# A nanobody against holo-[acyl-carrier-protein] synthase

The target is holo-[acyl-carrier-protein] synthase from unclassified Elusimicrobiota, possibly one domain of it: MARFSIGTDIEEVSRIKKLIRNQRFLNRIFNDAEIHYCKSKKNSAQHFAVRFAAKEAVWKALSQRFNGKSVGHKEITVQRTLSGKPHIALSPRLKKFERFISLSLSHTRTCALAVAIYIP

The starting binder is a 117-residue nanobody: QVQLAESGGGLVQPGGSLRLSCSASGGIGSFYSVGWYRQAPGKQRELVASIRLGIIPFTNYADSVKGRFTISRDNVEKRVYLEMNNLKPEDTAVYYCNAWDGIDEYWGQGTQVTVSS

The two are predicted to dock like this:
């Protein structure tokens, strides 16, 4: 029987705001499209924080399926459709898990929260 | 400059136990994650266990060690431990501590674990 998994993450926007000043952090965690989108927003740190939390939540939900392999934050991308709904895109080696991930995001001015559920 | 130091390796018989320790100059409190990797001769380095640090830490294990190994941190955030129980010959490898602070990744020098009768 396939087992479901849950991953959660909460991030302080102020911590992310400090980290995104460093180009190495940005380039390790986010792809160019994510960086461009988040920097175009008035509250850019909040948008980065939500995406970092989402990457962590999805990572935690899938971690039992990695079988000892290292998985980077860029392999997990939050995209938005034209309607504005969040969508998870996974790297090619994780693609088989993509359709089984459900993601919910929430935030305040100071915190970002993500919950990911893996239901095969 | 952050330097990681491993200790606790050695020679042990099958079924035995070892406890590995990893410390960092300045403590481990600033890291997002700490983990243990191992590399046997002629094989690629593989993740053994990792801990995402926080008030409620998240741990992850390779299937081959689940139930036998436990990763943990001490109360004052000075060290990360890998408790290795019911050791098997296939656990023989050099074990490396790895840490990530959100920007940079750090590696220790490695400690040898040998499981042999």
């Amino acid at each position: 029987m396939a087992r479901f998994s849950i991953g959660t993450d909460i991030e302080e926007v102020s911590r992310i705001k400090k980290l995104i000043r460093n180009q190495r952090f940005l380039n390790r965690i986010f792809n160019d499209a994510e960086i461009h989108y988040c920097k175009s927003k008035k509250n850019s740190a909040q948008h980065f924080a939500v995406r970092f939390a989402a990457k962590e939540a999805v990572w935690k939900a899938l971690s039992q399926r990695f079988n000892g392999k290292s998985v980077g934050h860029k392999e997990i991308t939050v995209q938005r459709t034209l309607s504005g709904k969040p969508h998870i895109a996974l790297s090619p080696r994780l693609k088989k898990f993509e359709r089984f991930i459900s993601l919910s995001l929430s935030h305040t001015r100071t915190c970002a929260l993500a919950v990911a559920i893996y239901i095969p | 400059q952050v330097q990681l130091a491993e200790s606790g390796g050695g020679l042990v018989q099958p079924g035995g136990s070892l406890r590995l320790s990893c410390s960092a100059s300045g403590g481990i409190g600033s890291f997002y994650s700490v983990g243990w990797y191992r590399q046997a001769p002629g094989k690629q380095r593989e993740l053994v266990a990792s801990i995402r640090l926080g008030i409620i830490p998240f741990t992850n294990y390779a299937d081959s060690v689940k139930g036998r190994f436990t990763i943990s941190r001490d109360n004052v955030e000075k060290r990360v431990y890998l408790e290795m129980n019911n050791l098997k010959p296939e656990d023989t490898a050099v074990y490396y501590c790895n840490a990530w602070d959100g920007i940079d990744e750090y590696w220790g020098q490695g400690t040898q674990v040998t499981v042999s009768s």

The site is mostly helical, with hydrophobic target residues (L19, F25, I29, F52, W59) among charged ones (R15, R24, R28, E56, K60), and a loop around G68. The nanobody meets it with all three CDR loops and some framework. Numbering is sequential along each chain, not by an antibody scheme.

All structures and effects on binding here are a model's predictions, presumably reasonable but not measured. Each mutant is made from the running best and compared with it.

## R52->N

Problem: What happens when the binder's R52, in CDR2, becomes asparagine?

Solution: With R52->N, predicted binding is weaker. Arginine forms a salt bridge with target E56 and lies against W59. The mutant cannot be placed reliably, but a short, neutral amide presumably replaces neither interaction. R52 stays.

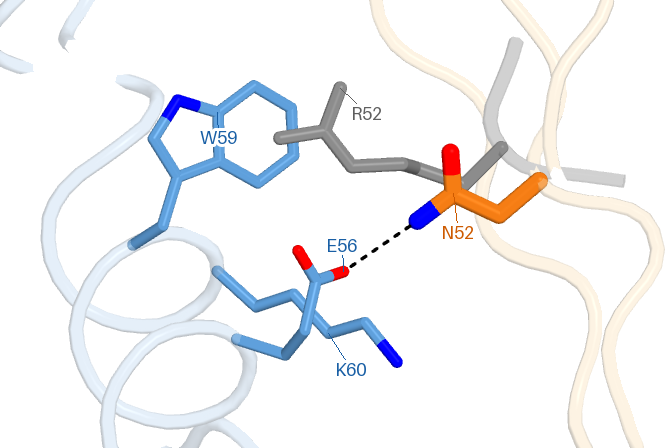
R52->N near target E56, W59 and K60, with the old side chain gray, the new one orange and target residues blue. Here and below, any dashes link polar atoms that lie close in one sampled model; the description keeps to bonds found in a majority of the models.

## Y32->H

Problem: Can histidine stand in for the binder's Y32 in CDR1?

Solution: Y32->H is computed to be unfavorable. Tyrosine hydrogen-bonds to target R15 and rests against R15, L19 and F52. The smaller ring may fill this spot less well, though the mutant's position is too uncertain to tell.

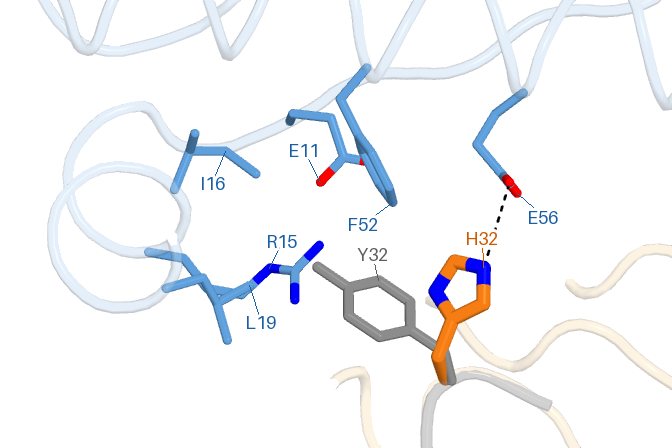
Y32->H with target R15, L19, F52 and E56.

## Y32->L

Problem: How does leucine fare at the same position?

Solution: The predicted effect of Y32->L is negative. Leucine might suit target L19 and F52, but its side chain cannot hydrogen-bond to R15. Again no dependable pose emerges, and Y32 remains.

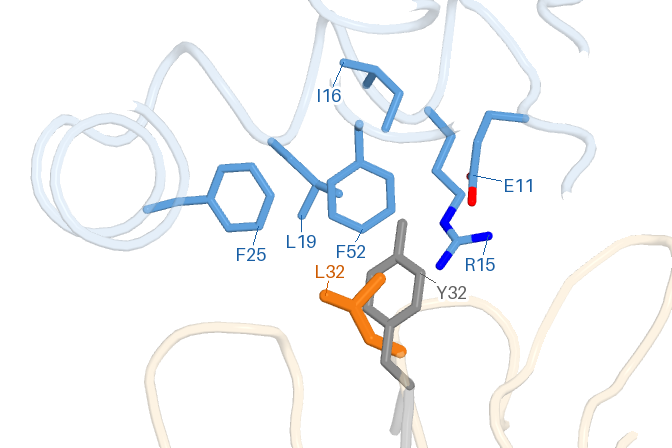
Y32->L with target R15, L19, F25 and F52.

## R52->H

Problem: What does histidine do in place of the binder's R52?

Solution: R52->H is predicted to be deleterious. The model finds no convincing placement. Histidine is shorter than arginine and mostly uncharged at neutral pH, so it is probably a poor partner for target E56 from here.

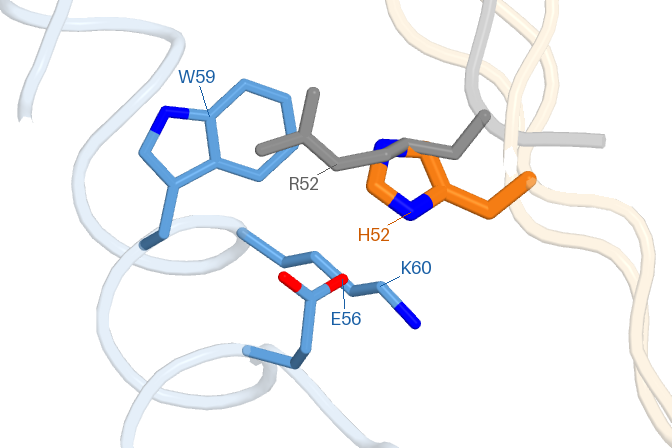
R52->H with target E56, W59 and K60.

## W100->Q

Problem: What follows if the binder's W100, in CDR3, becomes glutamine?

Solution: Predicted binding is much weaker with W100->Q. Tryptophan covers target R28, I29 and H73. The mutant's pose is unresolved, but glutamine plausibly gives up that broad contact with little in return. W100 stays.

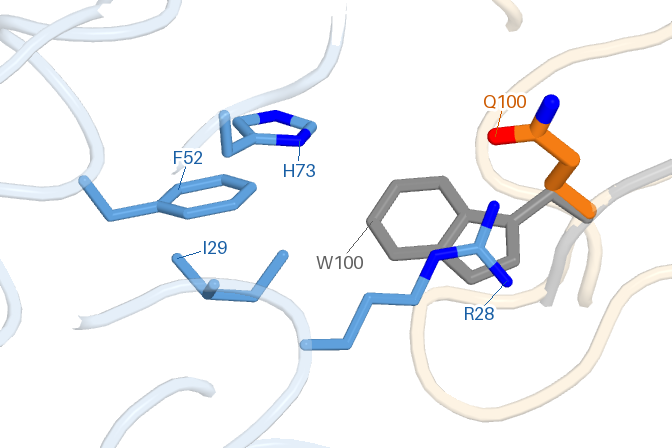
W100->Q laid onto the earlier design's pose, with target R28, I29, F52 and H73.

## G102->L

Problem: What if the binder's G102, also in CDR3, gains a leucine side chain?

Solution: G102->L is computed to be favorable and becomes the running best. Glycine only grazes target F25, whereas leucine nestles against F25 and F52, probably burying hydrophobic surface.

The pose also shifts. The binder's Y32 no longer rests on target R15 and F52, but lies against H73 and E56 and hydrogen-bonds to E56.

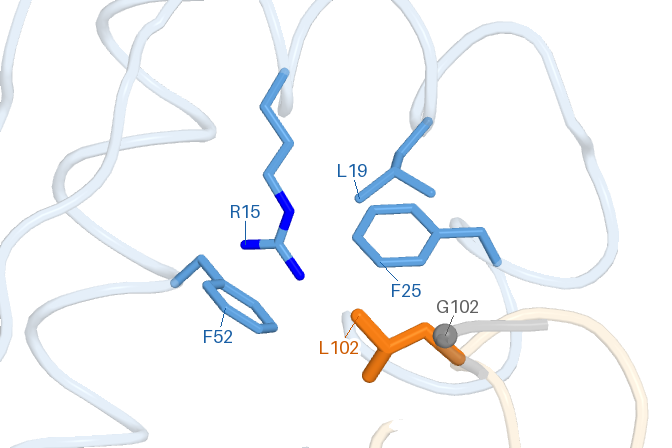
G102->L with target R15, L19, F25 and F52.

## R52->S

Problem: With L102 in place, how does serine do at binder position 52?

Solution: The predicted effect of R52->S is negative. Serine keeps no consistent contact with the target, so the E56 salt bridge and W59 contact disappear, the likely cause. The binder's Y32 also trades target H73 for F52.

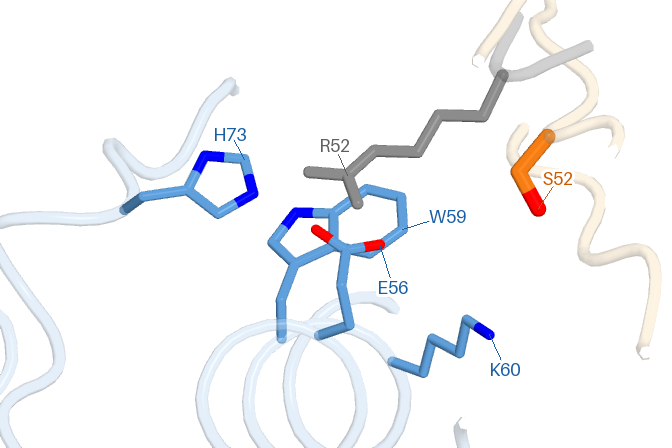
R52->S with target E56, W59, K60 and H73.

## R52->T

Problem: And threonine, which has an extra methyl group?

Solution: R52->T is predicted to be deleterious. Threonine also fails to hold target E56 or W59. Every replacement tried points to a need for arginine's reach and charge, and R52 stays.

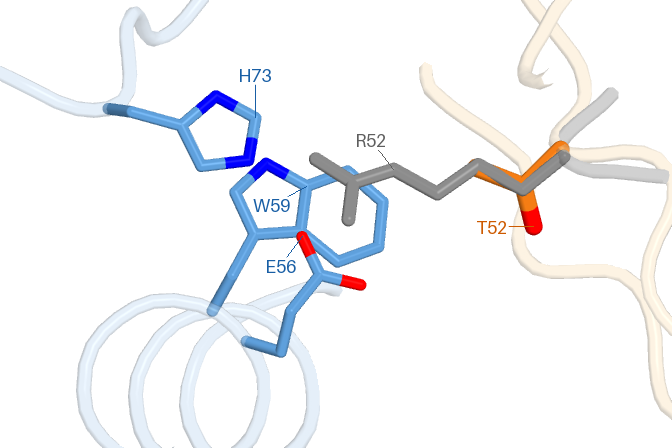
R52->T with target E56, W59 and H73.

## Y32->H alongside L102

Problem: What does histidine at binder position 32 do in the shifted pose?

Solution: Now Y32->H gives stronger predicted binding and joins the running best. Histidine keeps the hydrogen bond to target E56 but gives up tyrosine's close fit against E56 and H73. The binder's R52 settles against E56, and its framework N60 against W59 and S63.

The smaller ring may let these neighbors seat better. The same mutation was unfavorable before L102, so its value evidently depends on the surroundings.

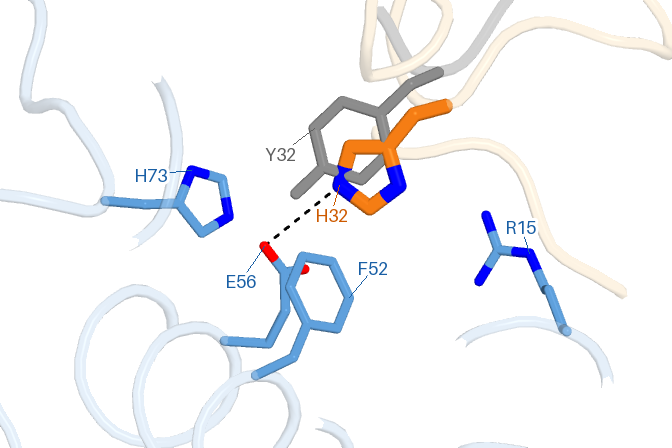
Y32->H with target R15, F52, E56 and H73.

## D104->N

Problem: What happens when the binder's D104, in CDR3, loses its charge?

Solution: D104->N is predicted to be neutral. The salt bridge to target R24 becomes a hydrogen bond, which apparently serves about as well. D104 is retained.

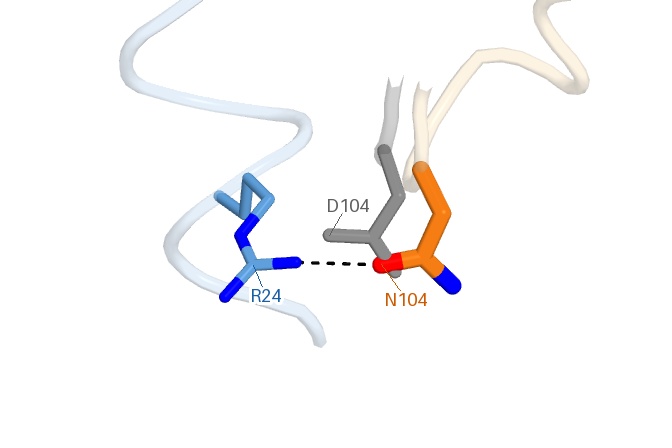
D104->N with target R24.

## F58->D

Problem: How does aspartate compare with the binder's F58 in CDR2?

Solution: F58->D is computed to be unfavorable. Phenylalanine lies across target W59, K60 and S63. Aspartate still touches W59 and K60 and hydrogen-bonds to S63, while the binder's K66 bonds to the backbone of target Q64.

However, the binder's R52 and N60 lose their snug fit against E56 and S63, respectively. The new polar bonds seem not to repay the loss of the ring, and F58 stays.

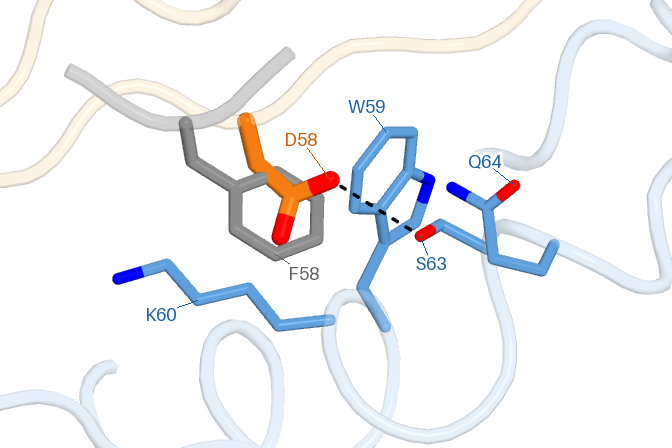
F58->D with target W59, K60, S63 and Q64.

## W100->D

Problem: What about aspartate in place of the binder's W100?

Solution: W100->D is predicted to be beneficial and is carried forward. Tryptophan's contacts with target R28, I29 and H73 give way to a salt bridge with R28. The backbone of binder D63 also gains a hydrogen bond to target N67.

Charge pairing may supply what glutamine could not, although glutamine was tried in an earlier design.

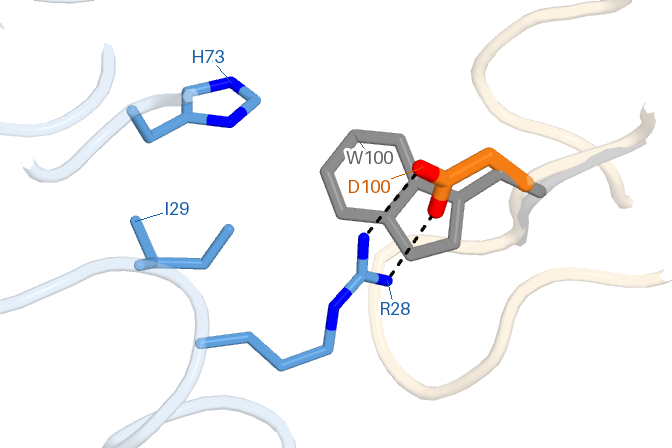
W100->D with target R28, I29 and H73.

## D104->E

Problem: Does a longer acid at binder position 104 matter?

Solution: D104->E leaves predicted binding about the same. Glutamate keeps the salt bridge and also leans on target R24, and the backbone of binder L102 hydrogen-bonds to R28. The added contacts bring no clear gain, so D104 stays.

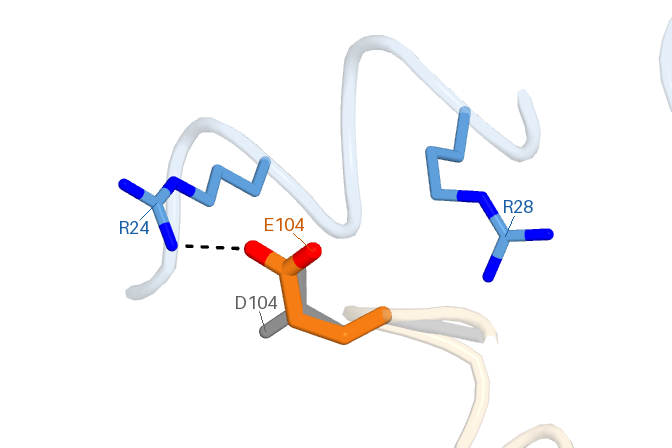
D104->E with target R24 and R28.

## L102->V

Problem: How does valine compare with the binder's L102?

Solution: Predicted binding is weaker with L102->V. Valine still touches target F25 and F52 but, being shorter, probably fills the space less well.

Elsewhere, binder N60 and Y61 gain hydrogen bonds to target G68, and K66 to N67. Binder L47 loses its backbone bond to G68, while R52 and N60 loosen against E56 and S63. L102 stays.

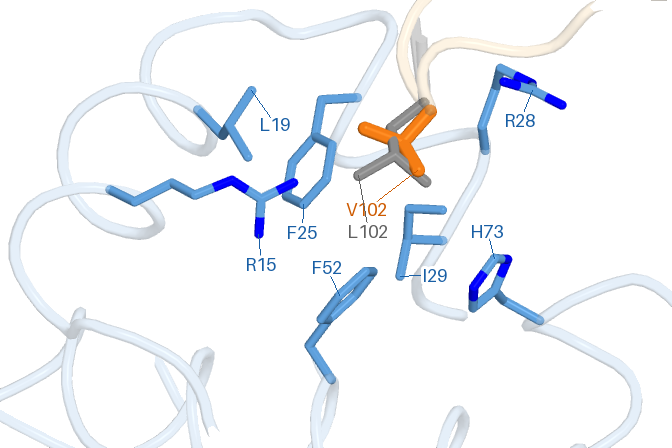
L102->V with target L19, F25, I29 and F52.

## F58->S

Problem: What does serine do in place of the binder's F58?

Solution: The predicted effect of F58->S is negative. Serine touches target K60 but leaves W59 and S63. Binder T59 gains a backbone bond to S63, and N60 reaches F66 and G68, yet L47 loses its backbone bond to G68, and R52 and N60 again loosen against E56 and S63. As with aspartate, a small polar group seems unable to replace the ring.

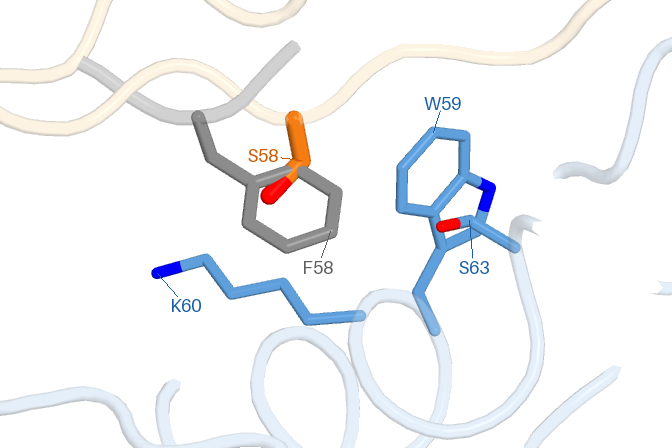
F58->S with target W59, K60 and S63.

## H32->Y

Problem: With both D100 and L102 present, what if binder position 32 returns to tyrosine?

Solution: H32->Y is computed to be strongly unfavorable. Histidine hydrogen-bonds to target E56, while tyrosine bonds to and presses against both E56 and H73. But binder R52 fits less closely against E56, and D63 loses its bond to target N67.

The larger ring may crowd its neighbors, though the contacts do not fully explain so large an effect. H32 stays.

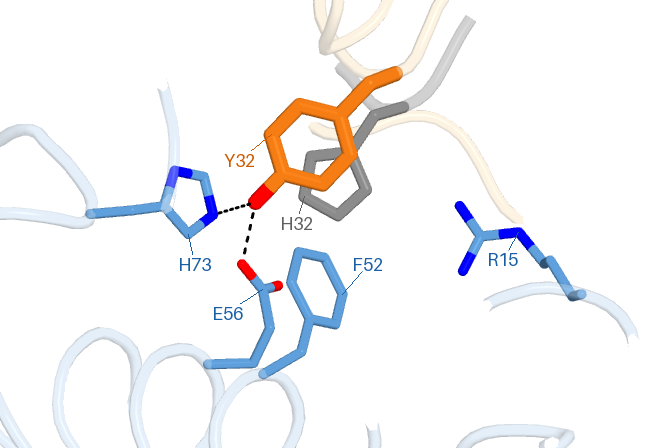
H32->Y with target R15, F52, E56 and H73.

## S50->N

Problem: What comes of asparagine at the binder's S50 in CDR2?

Solution: S50->N is predicted to be neutral. Both side chains merely brush target W59, so there is probably little to gain or lose. S50 remains.

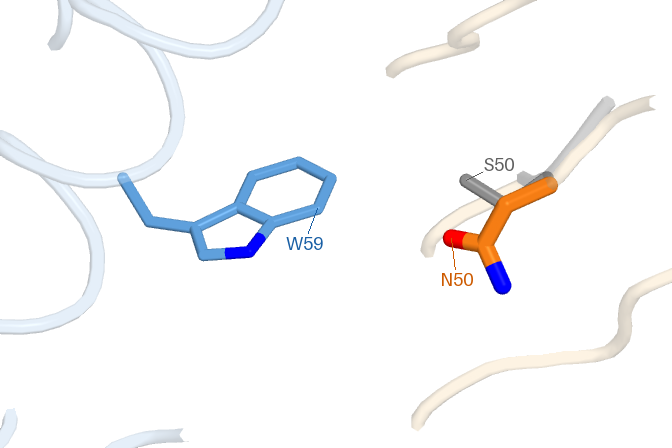
S50->N with target W59.

## L102->D

Problem: How does aspartate, similar in shape to leucine, fare at binder position 102?

Solution: L102->D is predicted to be deleterious. Aspartate still lies against target F25 and F52, and binder I103 gains contact with L19. Placing a charge against aromatic rings likely costs it water without supplying a partner. L102 is kept.

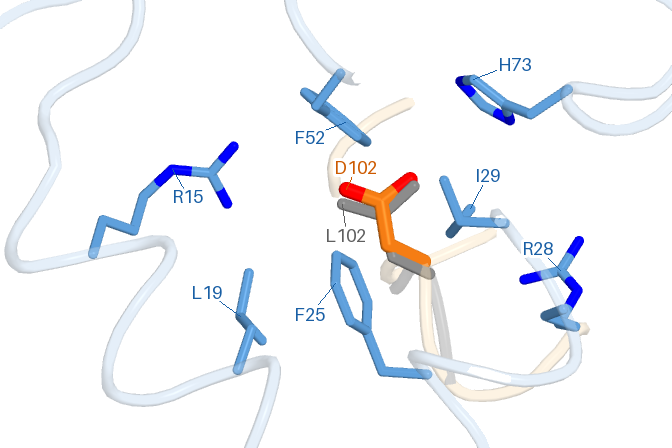
L102->D with target R15, L19, F25 and F52.

## The final design

The best design carries Y32->H, W100->D and G102->L. Its predicted binding is much stronger than the starting design's, and its interface is modelled with confidence.

Its sequence is: QVQLAESGGGLVQPGGSLRLSCSASGGIGSFHSVGWYRQAPGKQRELVASIRLGIIPFTNYADSVKGRFTISRDNVEKRVYLEMNNLKPEDTAVYYCNADDLIDEYWGQGTQVTVSS

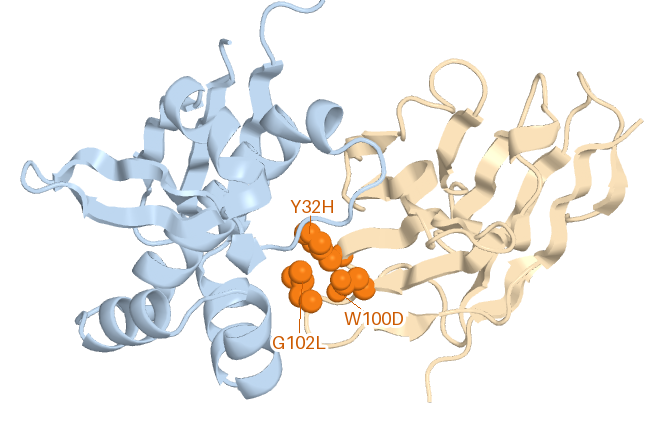
The final complex, with the target pale blue, the binder pale orange and the side chains that differ from the start as orange spheres.

## What this target wants

The predictions favor hydrophobic side chains on the target's aromatic patches. Leucine at binder position 102 suits target F25 and F52 better than glycine, valine or aspartate. Phenylalanine at 58 suits W59, K60 and S63 better than small polar residues.

They also favor complementary charges: arginine at binder position 52 for target E56, and aspartate at 100 for R28. Position 104, facing R24, accepts aspartate, glutamate or asparagine, and 50 accepts serine or asparagine. At 32, histidine bonding to E56 is preferred to tyrosine, but only in the designs carrying L102. Binder L47, N60, D63 and I103 complete the modelled interface but were never varied.

The predictions argue against shortening R52, removing the ring at 58, putting an acid at 102 or glutamine at 100, and assuming that more contacts make a better design.